# Designing a minibinder against a SpoIIAA-like protein

A tryptophan, with its broad ring and hydrogen-bonding NH, sits next to an arginine on one helix of the target, a SpoIIAA-like protein from Planctomycetia. The binder is a helical protein of 90 residues. Every structure and outcome here comes from a prediction model, and no binding was measured.

Target sequence: MADEIDVTIDEDLVEVHATGKLTRQMYEDHMPRLNEVIDKYGSLRILFFMKDFQGWSADGLWEDIKFESKHGGDISRLAIVGELRWHAGMAEVCNMFTSATVKYFDPGDLEVAREWIAADPK

Starting binder: MKKKELKEAKKDVKKLLKKLEKIAKKYPGKPYEDYEEPADKLIDEVLEKLRKYSNIPEAKEALVILLAGIGADPKTQKEYMEYIEKFLKQ

Modelled complex:
């Protein structure tokens, strides 16, 4: 199973805890579930916790770019939690690729991030 | 005008790639904290160029890959730098 990524889904809210490197296989393993949520709810809210996150393999980065190109308009809110300036830089990149409302949080603010992503954007 | 802007973007990407190469050579396999100062500066430069060249898809892609490489392990950094070099040779 995915030993470097944990995905919890509650309705349209997806919480991802990433440790290590995101690979093409991880995207292939989880994309069907995410597509089902998009089909059912019309959009996603994502909290992405960079828990010892080490980036993407080359293939994984391409899968991420494909996902954002296809489903960028389907993401309403994206909370990115990370501690390194590099993580914040990647969050700014995500903001450039999607129409989602993107916020970056330090790890000490994980609960604030959860509250923000759970709030109805209406 | 687009061709001139692409040539200018490639010049900037090439400069940033050389800075990533220096970090990769000086700090092979070291944790980010060991090279945080030069990395943070490079991150800021890459983000500035991403904003400048946001309307040039090829340059945007190369800059994103460059940014992702700053925090990556040595093998991934090498793969990313090779992808960026392909962009520069076009």
């Amino acid at each position: 199973m995915a030993d470097e990524i944990d995905v919890t889904i509650d309705e349209d809210l997806v919480e991802v805890h990433a440790t290590g490197k995101l690979t093409r296989q991880m995207y292939e393993d989880h994309m069907p579930r995410l597509n089902e949520v998009i089909d059912k709810y019309g959009s996603l809210r994502i909290l992405f916790f960079m828990k010892d996150f080490q980036g993407w393999s080359a293939d994984g980065l391409w899968e991420d770019i494909k996902f954002e190109s296809k489903h960028g308009g389907d993401i309403s809110r994206l909370a990115i939690v990370g501690e390194l300036r590099w993580h914040a830089g990647m969050a700014e990149v995500c903001n450039m690729f999607t129409s989602a409302t993107v916020k970056y949080f330090d790890p000490g603010d994980l609960e604030v991030a959860r509250e923000w992503i759970a709030a109805d954007p209406k | 005008m687009k061709k001139k802007e692409l040539k200018e973007a490639k010049k900037d990407v090439k400069k940033l790639l050389k800075k990533l190469e220096k970090i990769a050579k000086k700090y092979p396999g070291k944790p980010y904290e060991d090279y945080e100062e030069p990395a943070d500066k490079l991150i800021d430069e890459v983000l500035e160029k991403l904003r400048k060249y946001s309307n040039i898809p090829e340059a945007k892609e190369a800059l994103v890959i460059l940014l992702a490489g700053i925090g990556a392990d040595p093998k991934t950094q090498k793969e990313y730098m090779e992808y960026i070099e392909k962009f520069l040779k076009q």

Each round makes swaps in the binder, starting from the best design so far, and is compared with that design.

## Round 1: L67H

L67 lies on binder helix 3 and has no contacts to assign, because the model cannot confidently dock the starting design. Histidine brings a large predicted gain and is carried forward.

H67 rests against target W86, G89 and M90, and its backbone hydrogen-bonds to W86. Glycine leaves room on a helix surface, and a flat, partly polar ring probably suits that space better than branched leucine.

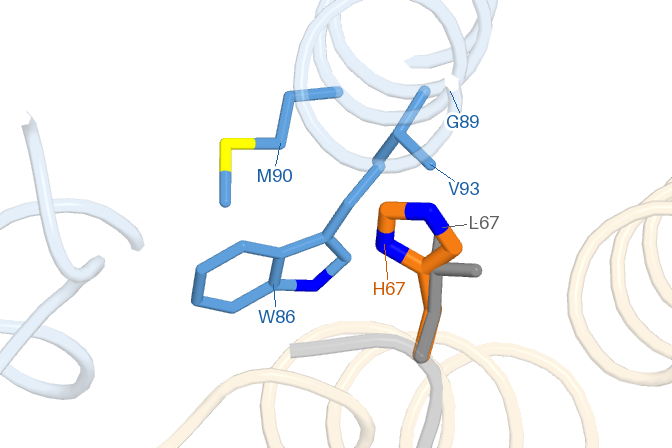
L67H beside target W86, G89, M90 and V93, with the old side chain gray, the new one orange and target residues blue. Throughout, dashed lines are the polar contacts of just the one model drawn; some don't hold up in repeat predictions, and the text doesn't count them.

## Round 2: D44E + A72E

D44, on binder helix 2, forms a salt bridge with target R85, while loop residue A72 grazes target Q54 and W86. Predicted binding is weaker, and both swaps are dropped.

E44 keeps the bridge. E72 pairs with target K21, lies against G55 and hydrogen-bonds to the W56 backbone. These added contacts do not explain the loss.

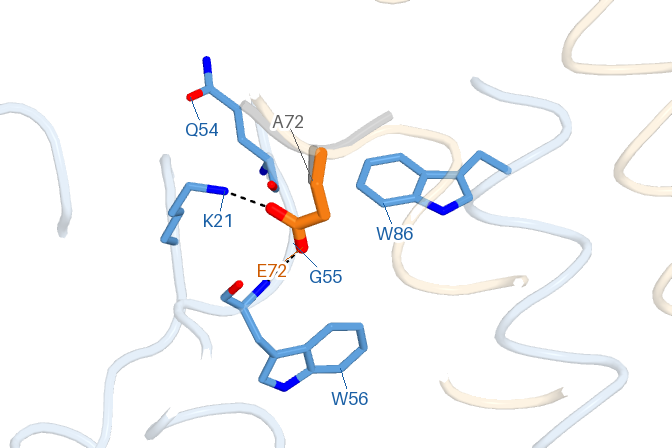
A72E with target K21, Q54, G55, W56 and W86.

## Round 3: E61R + G71L + D73R

Binder E61, on helix 3, brushes target W62. In the following loop, G71 skims target W86 and D73 pairs with target K21. The combination is predicted to be strongly deleterious.

No reliable pose remains. Arginine may repel K21, and leucine may strain a loop that needs glycine's flexibility, but the effects cannot be separated.

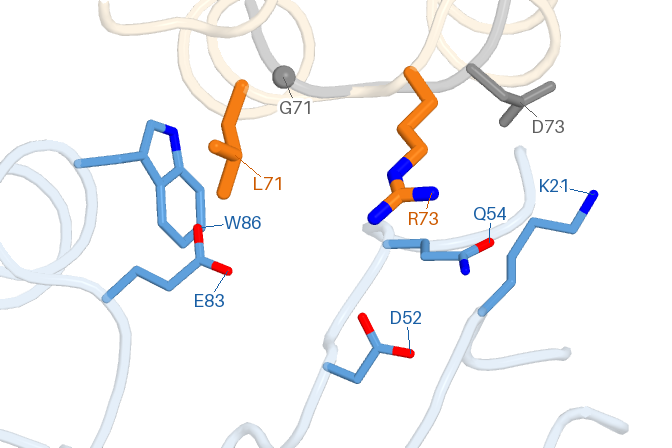
D73R and G71L with target K21, D52, Q54, E83 and W86.

## Round 4: A72D

Binder A72, in light contact with target Q54 and W86, now changes alone. Aspartate is expected to hurt, so alanine stays.

D72 forms a salt bridge with target K21, as E72 did. Binder D73 already pairs with that lysine, so another acid may not repay the cost of shedding water beside a like charge.

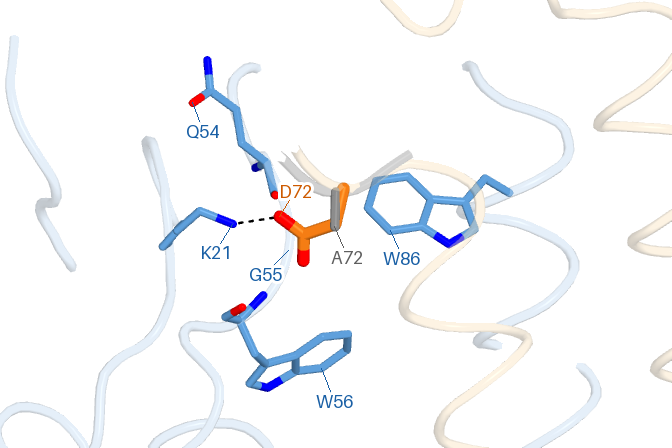
A72D with target K21, Q54, G55, W56 and W86.

## Round 5: L47K + E61A + Y80F

Binder L47, on helix 2, leans on target E92, and E61 brushes target W62. Y80, on helix 4, covers target A58 and L61 and hydrogen-bonds to the W56 backbone. Predicted affinity is much lower.

The model no longer settles on a pose. Burying a charge at 47 and removing the tyrosine hydroxyl are both plausible causes.

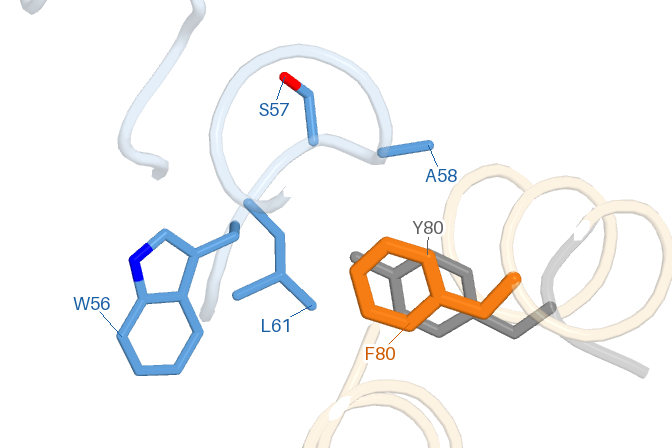
Y80F with target W56, S57, A58 and L61.

## Round 6: D40Y + L50H + G71M

On binder helix 2, D40 lies against target R85 and L50 against target M96, while loop residue G71 skims target W86. A large predicted loss follows.

Docking becomes uncertain. Histidine may be too polar for the methionine, though added bulk at 40 or 71 could equally be responsible.

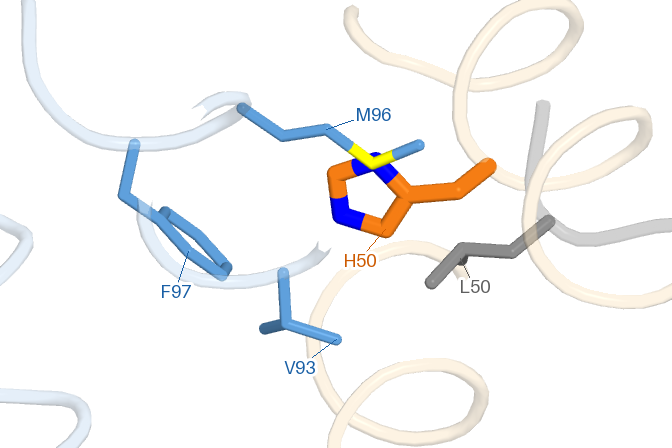
L50H with target V93, M96 and F97.

## Round 7: D44Q + K60F + D73F

Binder D44 and D73 form salt bridges with target R85 and K21, respectively, and K60, on helix 3, rests on target F97. Together, the swaps are expected to hurt badly.

The binder has no dependable placement. Neutralizing both acids is a likely reason, although the effect of F60 is unknown.

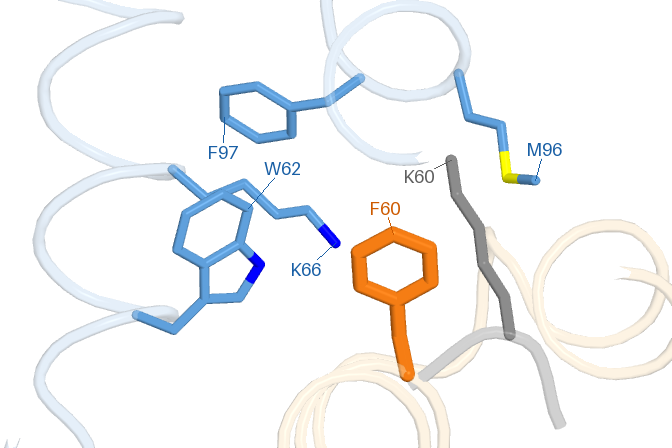
K60F with target W62, K66, M96 and F97.

## Round 8: I43Y + H67S + G71A

I43, on binder helix 2, sits against target R85 and W86. H67 covers target W86, G89 and M90, and G71 skims W86. Predicted binding is far weaker.

The binder shifts: Y43 lands on target G89, S67 only grazes target V93, and A71 makes no lasting contact. Binder Y32 also leaves target L84 and W86. New contacts form elsewhere, but apparently cannot replace the packing around the tryptophan.

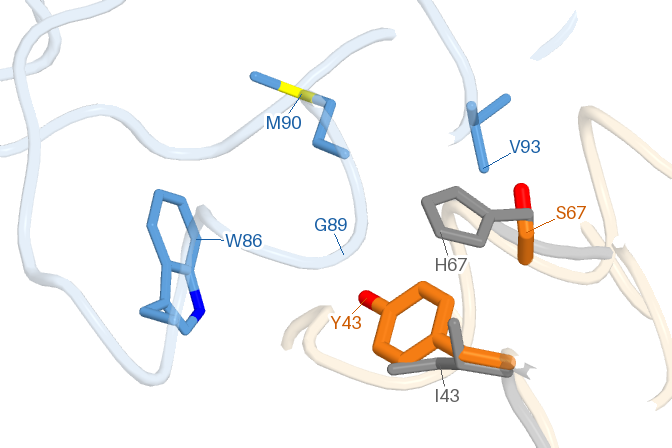
I43Y and H67S with target W86, G89, M90 and V93, the old binder laid onto the new pose.

## Round 9: I43A + L47V

Binder I43 meets target R85 and W86, and L47 meets target E92. Shortening both produces a large predicted loss.

V47 still reaches E92, but A43 hardly touches W86, and binder E33 comes near the like-charged target E83. Alanine is probably too small for its spot, though V47 may share the blame.

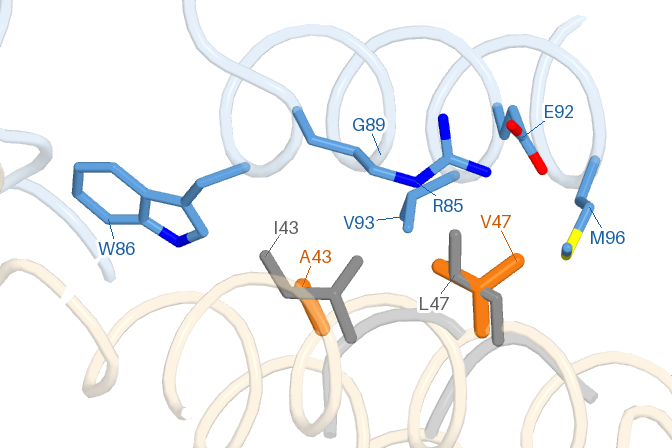
L47V and I43A with target R85, W86, G89, E92, V93 and M96.

## Round 10: D44W + K60M + Y80F

Binder D44 pairs with target R85, K60 rests on target F97, and Y80 bonds to the target W56 backbone beside A58 and L61. This set is predicted to be highly deleterious.

No convincing pose emerges. The swaps remove both a charge partner and a hydrogen-bonding hydroxyl, and either could matter.

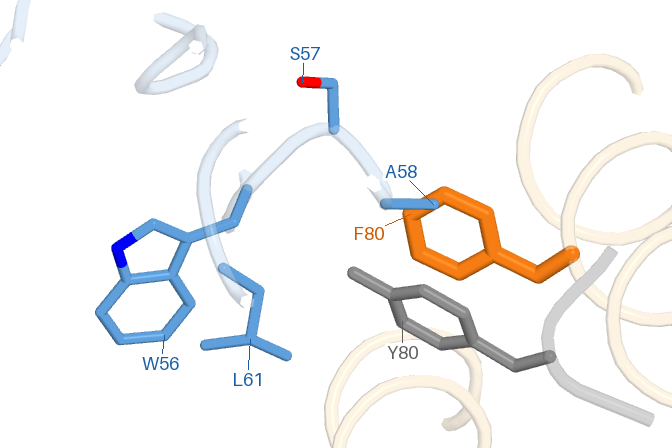
Y80F with target W56, S57, A58 and L61.

## Round 11: H67Y + Y80V

Binder H67 lies on target W86, G89 and M90, and Y80 spans target A58 and L61 while bonding to W56. Predicted affinity falls, so neither swap is kept.

Y67 extends to target V93 and adds hydrogen bonds to the backbone of W86, G89 and M90. V80, however, only just reaches target L61. The loss at 80 may outweigh any benefit at 67.

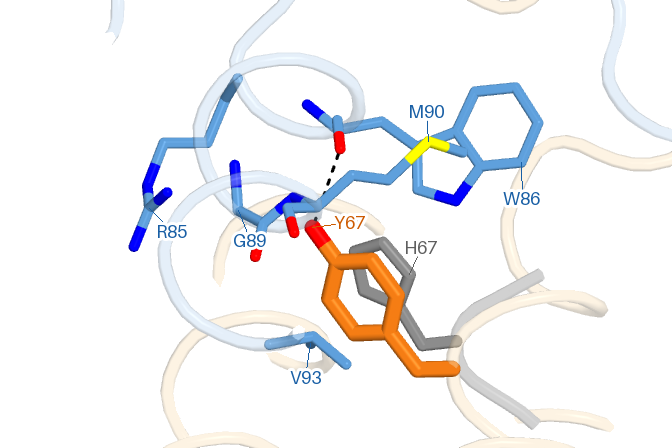
H67Y with target R85, W86, G89, M90 and V93.

## Round 12: R51K + A72R

R51, on binder helix 2, pairs with target E92 and lies on M96, while A72 grazes target Q54 and W86. The pair is predicted to be neutral and is not adopted.

K51 keeps M96 but loses the salt bridge. R72 settles against W86, and binder T76 bonds to target K21, while binder Y32 loses its packing on W86. Gains and losses may simply cancel.

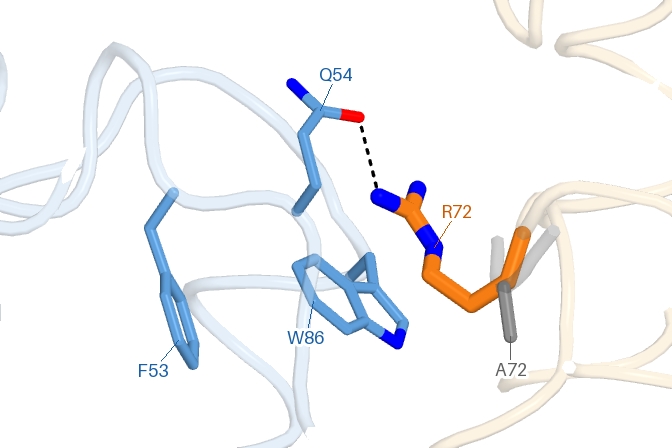
A72R with target F53, Q54 and W86.

## Round 13: L47V + A68I + A72M

Binder L47 leans on target E92. A68, on helix 3, lightly touches target L61 and W86, and A72 grazes target Q54 and W86. The result is much weaker predicted binding.

I68 reaches target W56, and M72 spreads over target K21, Q54, G55 and W86. Meanwhile, V47 keeps only faint contacts and binder Y80 leaves target A58. Extra bulk around the loop may unseat the neighboring helices.

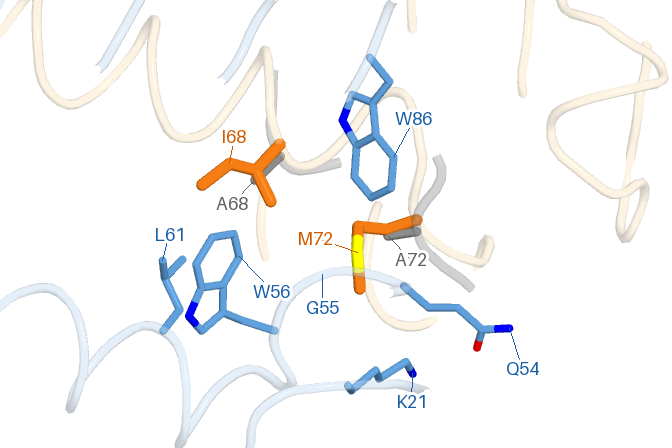
A72M and A68I with target K21, Q54, G55, W56, L61 and W86.

## Round 14: I43F + I65Y + G71A

Binder I43 sits against target R85 and W86, binder I65 on helix 3 brushes target L61, and G71 skims W86. Predicted affinity drops sharply.

F43 and A71 both press on W86, and Y65 lies on target L61 and I65 while bonding to the A58 and W62 backbone. Yet binder D44 loses target R85, Y32 loses L84, and R51 loses M96. The larger side chains seem to pry helix 2 away.

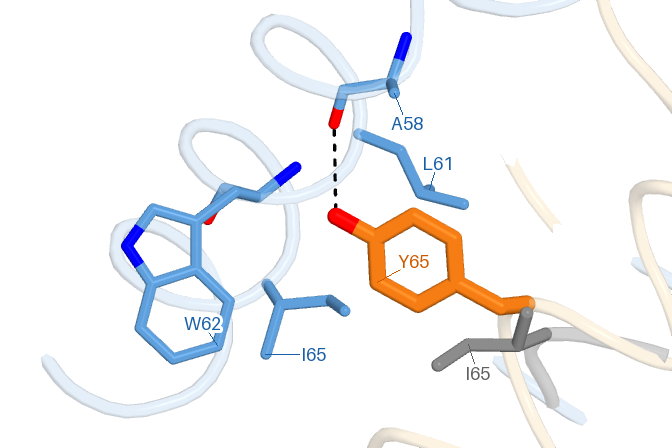
I65Y with target A58, L61, W62 and I65.

## Round 15: I43V + I65V

Binder I43 contacts target R85 and W86, and binder I65 brushes target L61. The valines are predicted to be beneficial, and both are carried forward.

V43 keeps its partners, and V65 nestles against target L61 and W62. Binder L47 now also reaches target G89, and A68 sits more firmly on L61. Slight trimming may let the helices seat closer, though neither swap is tested alone.

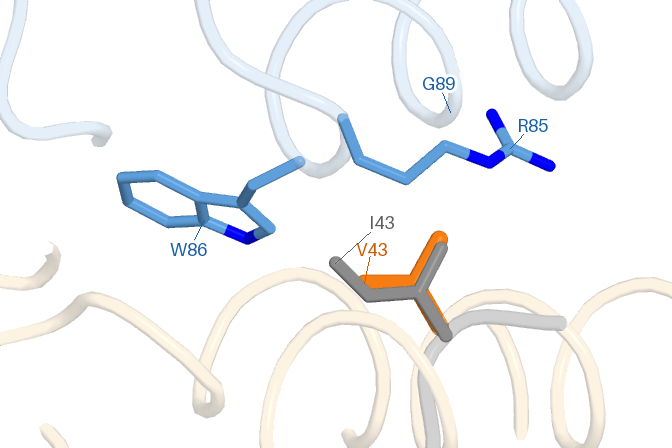
I43V with target R85, W86 and G89.

## Round 16: Y80H

In the best design so far, Y80 covers target A58 and L61 and now bonds to the S57 backbone. Histidine gives a predicted loss and is set aside.

H80 retains L61 but loses both A58 and the hydrogen bond. The smaller ring probably covers this patch less well here.

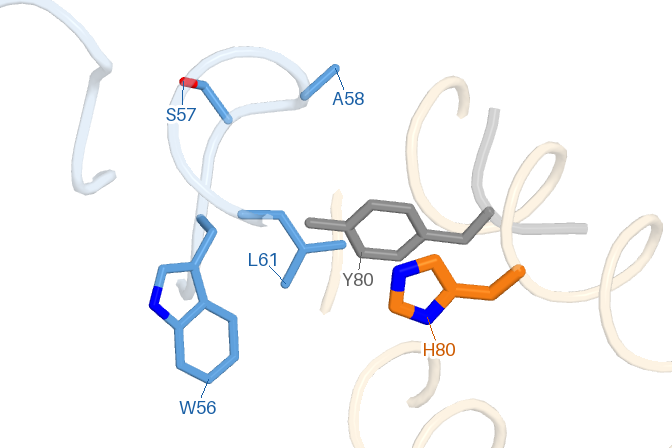
Y80H with target W56, S57, A58 and L61.

## Round 17: L50M + E61I + Y80H

Binder L50 rests on target M96, E61 grazes target I65, and Y80 covers target A58 and L61 while bonding to S57. Predicted binding is stronger, and all three swaps are kept.

M50 spans target V93 and M96, and I61 lies against target W62. H80 touches both A58 and L61, and binder T76 meets target S57. Since Y80H alone was predicted to hurt, the gain likely comes from the nonpolar packing at 50 or 61, which may also seat the histidine better.

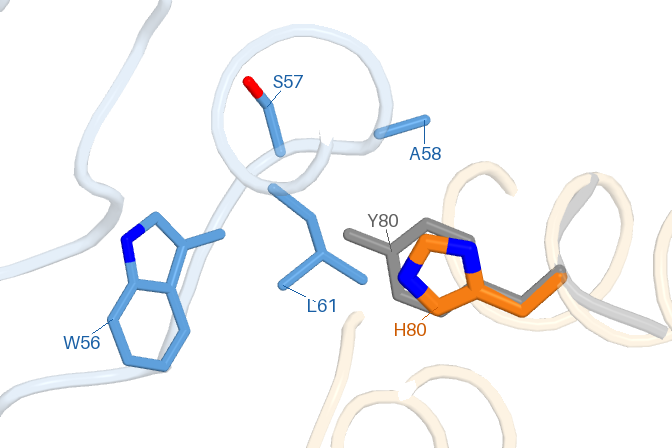
Y80H with target W56, S57, A58 and L61.

## The final design

The best design overall carries I43V + L50M + E61I + I65V + H80 in place of Y80, along with L67H. Its interface is confidently modelled, and its predicted binding is far stronger than that of the start.

Final binder: MKKKELKEAKKDVKKLLKKLEKIAKKYPGKPYEDYEEPADKLVDEVLEKMRKYSNIPEAKIALVVLHAGIGADPKTQKEHMEYIEKFLKQ

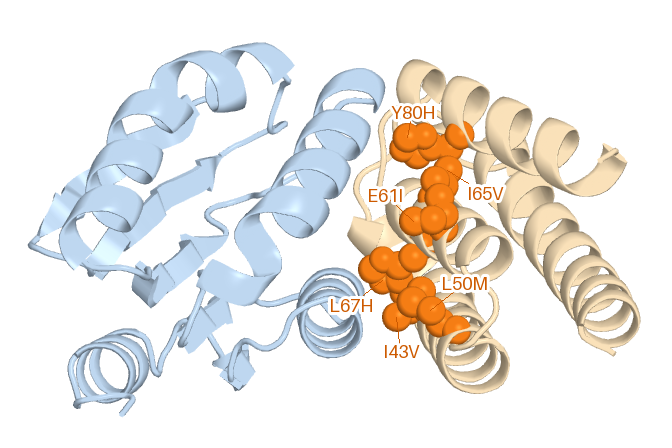
The final complex, with the target pale blue, the binder pale orange and side chains that differ from the start as orange spheres.

## What this target wants

The predictions favor close packing around target W86. Binder H67, over G89 and M90, has the clearest support, since it brings a large gain alone. Y32 and a mid-sized branched residue at 43 complete this cluster.

Along target V93, M96 and F97, the models favor aliphatic contact from binder L47, M50, V64 and the stem of K60. Target A58, L61 and W62 are best served by compact nonpolar residues at 61, 65 and 68, together with Y83 and a ring at 80. The preferred design also keeps salt bridges from binder D44, R51 and D73 to target R85, E92 and K21, respectively.

The predictions disfavor an acid at 72. With less certainty, because the swaps came in groups, they also argue against alanine or aromatics at 43, shortening L47, replacing G71 and removing the acids at 44 and 73. New contacts often accompany predicted losses, so a swap is best judged by what the whole interface keeps.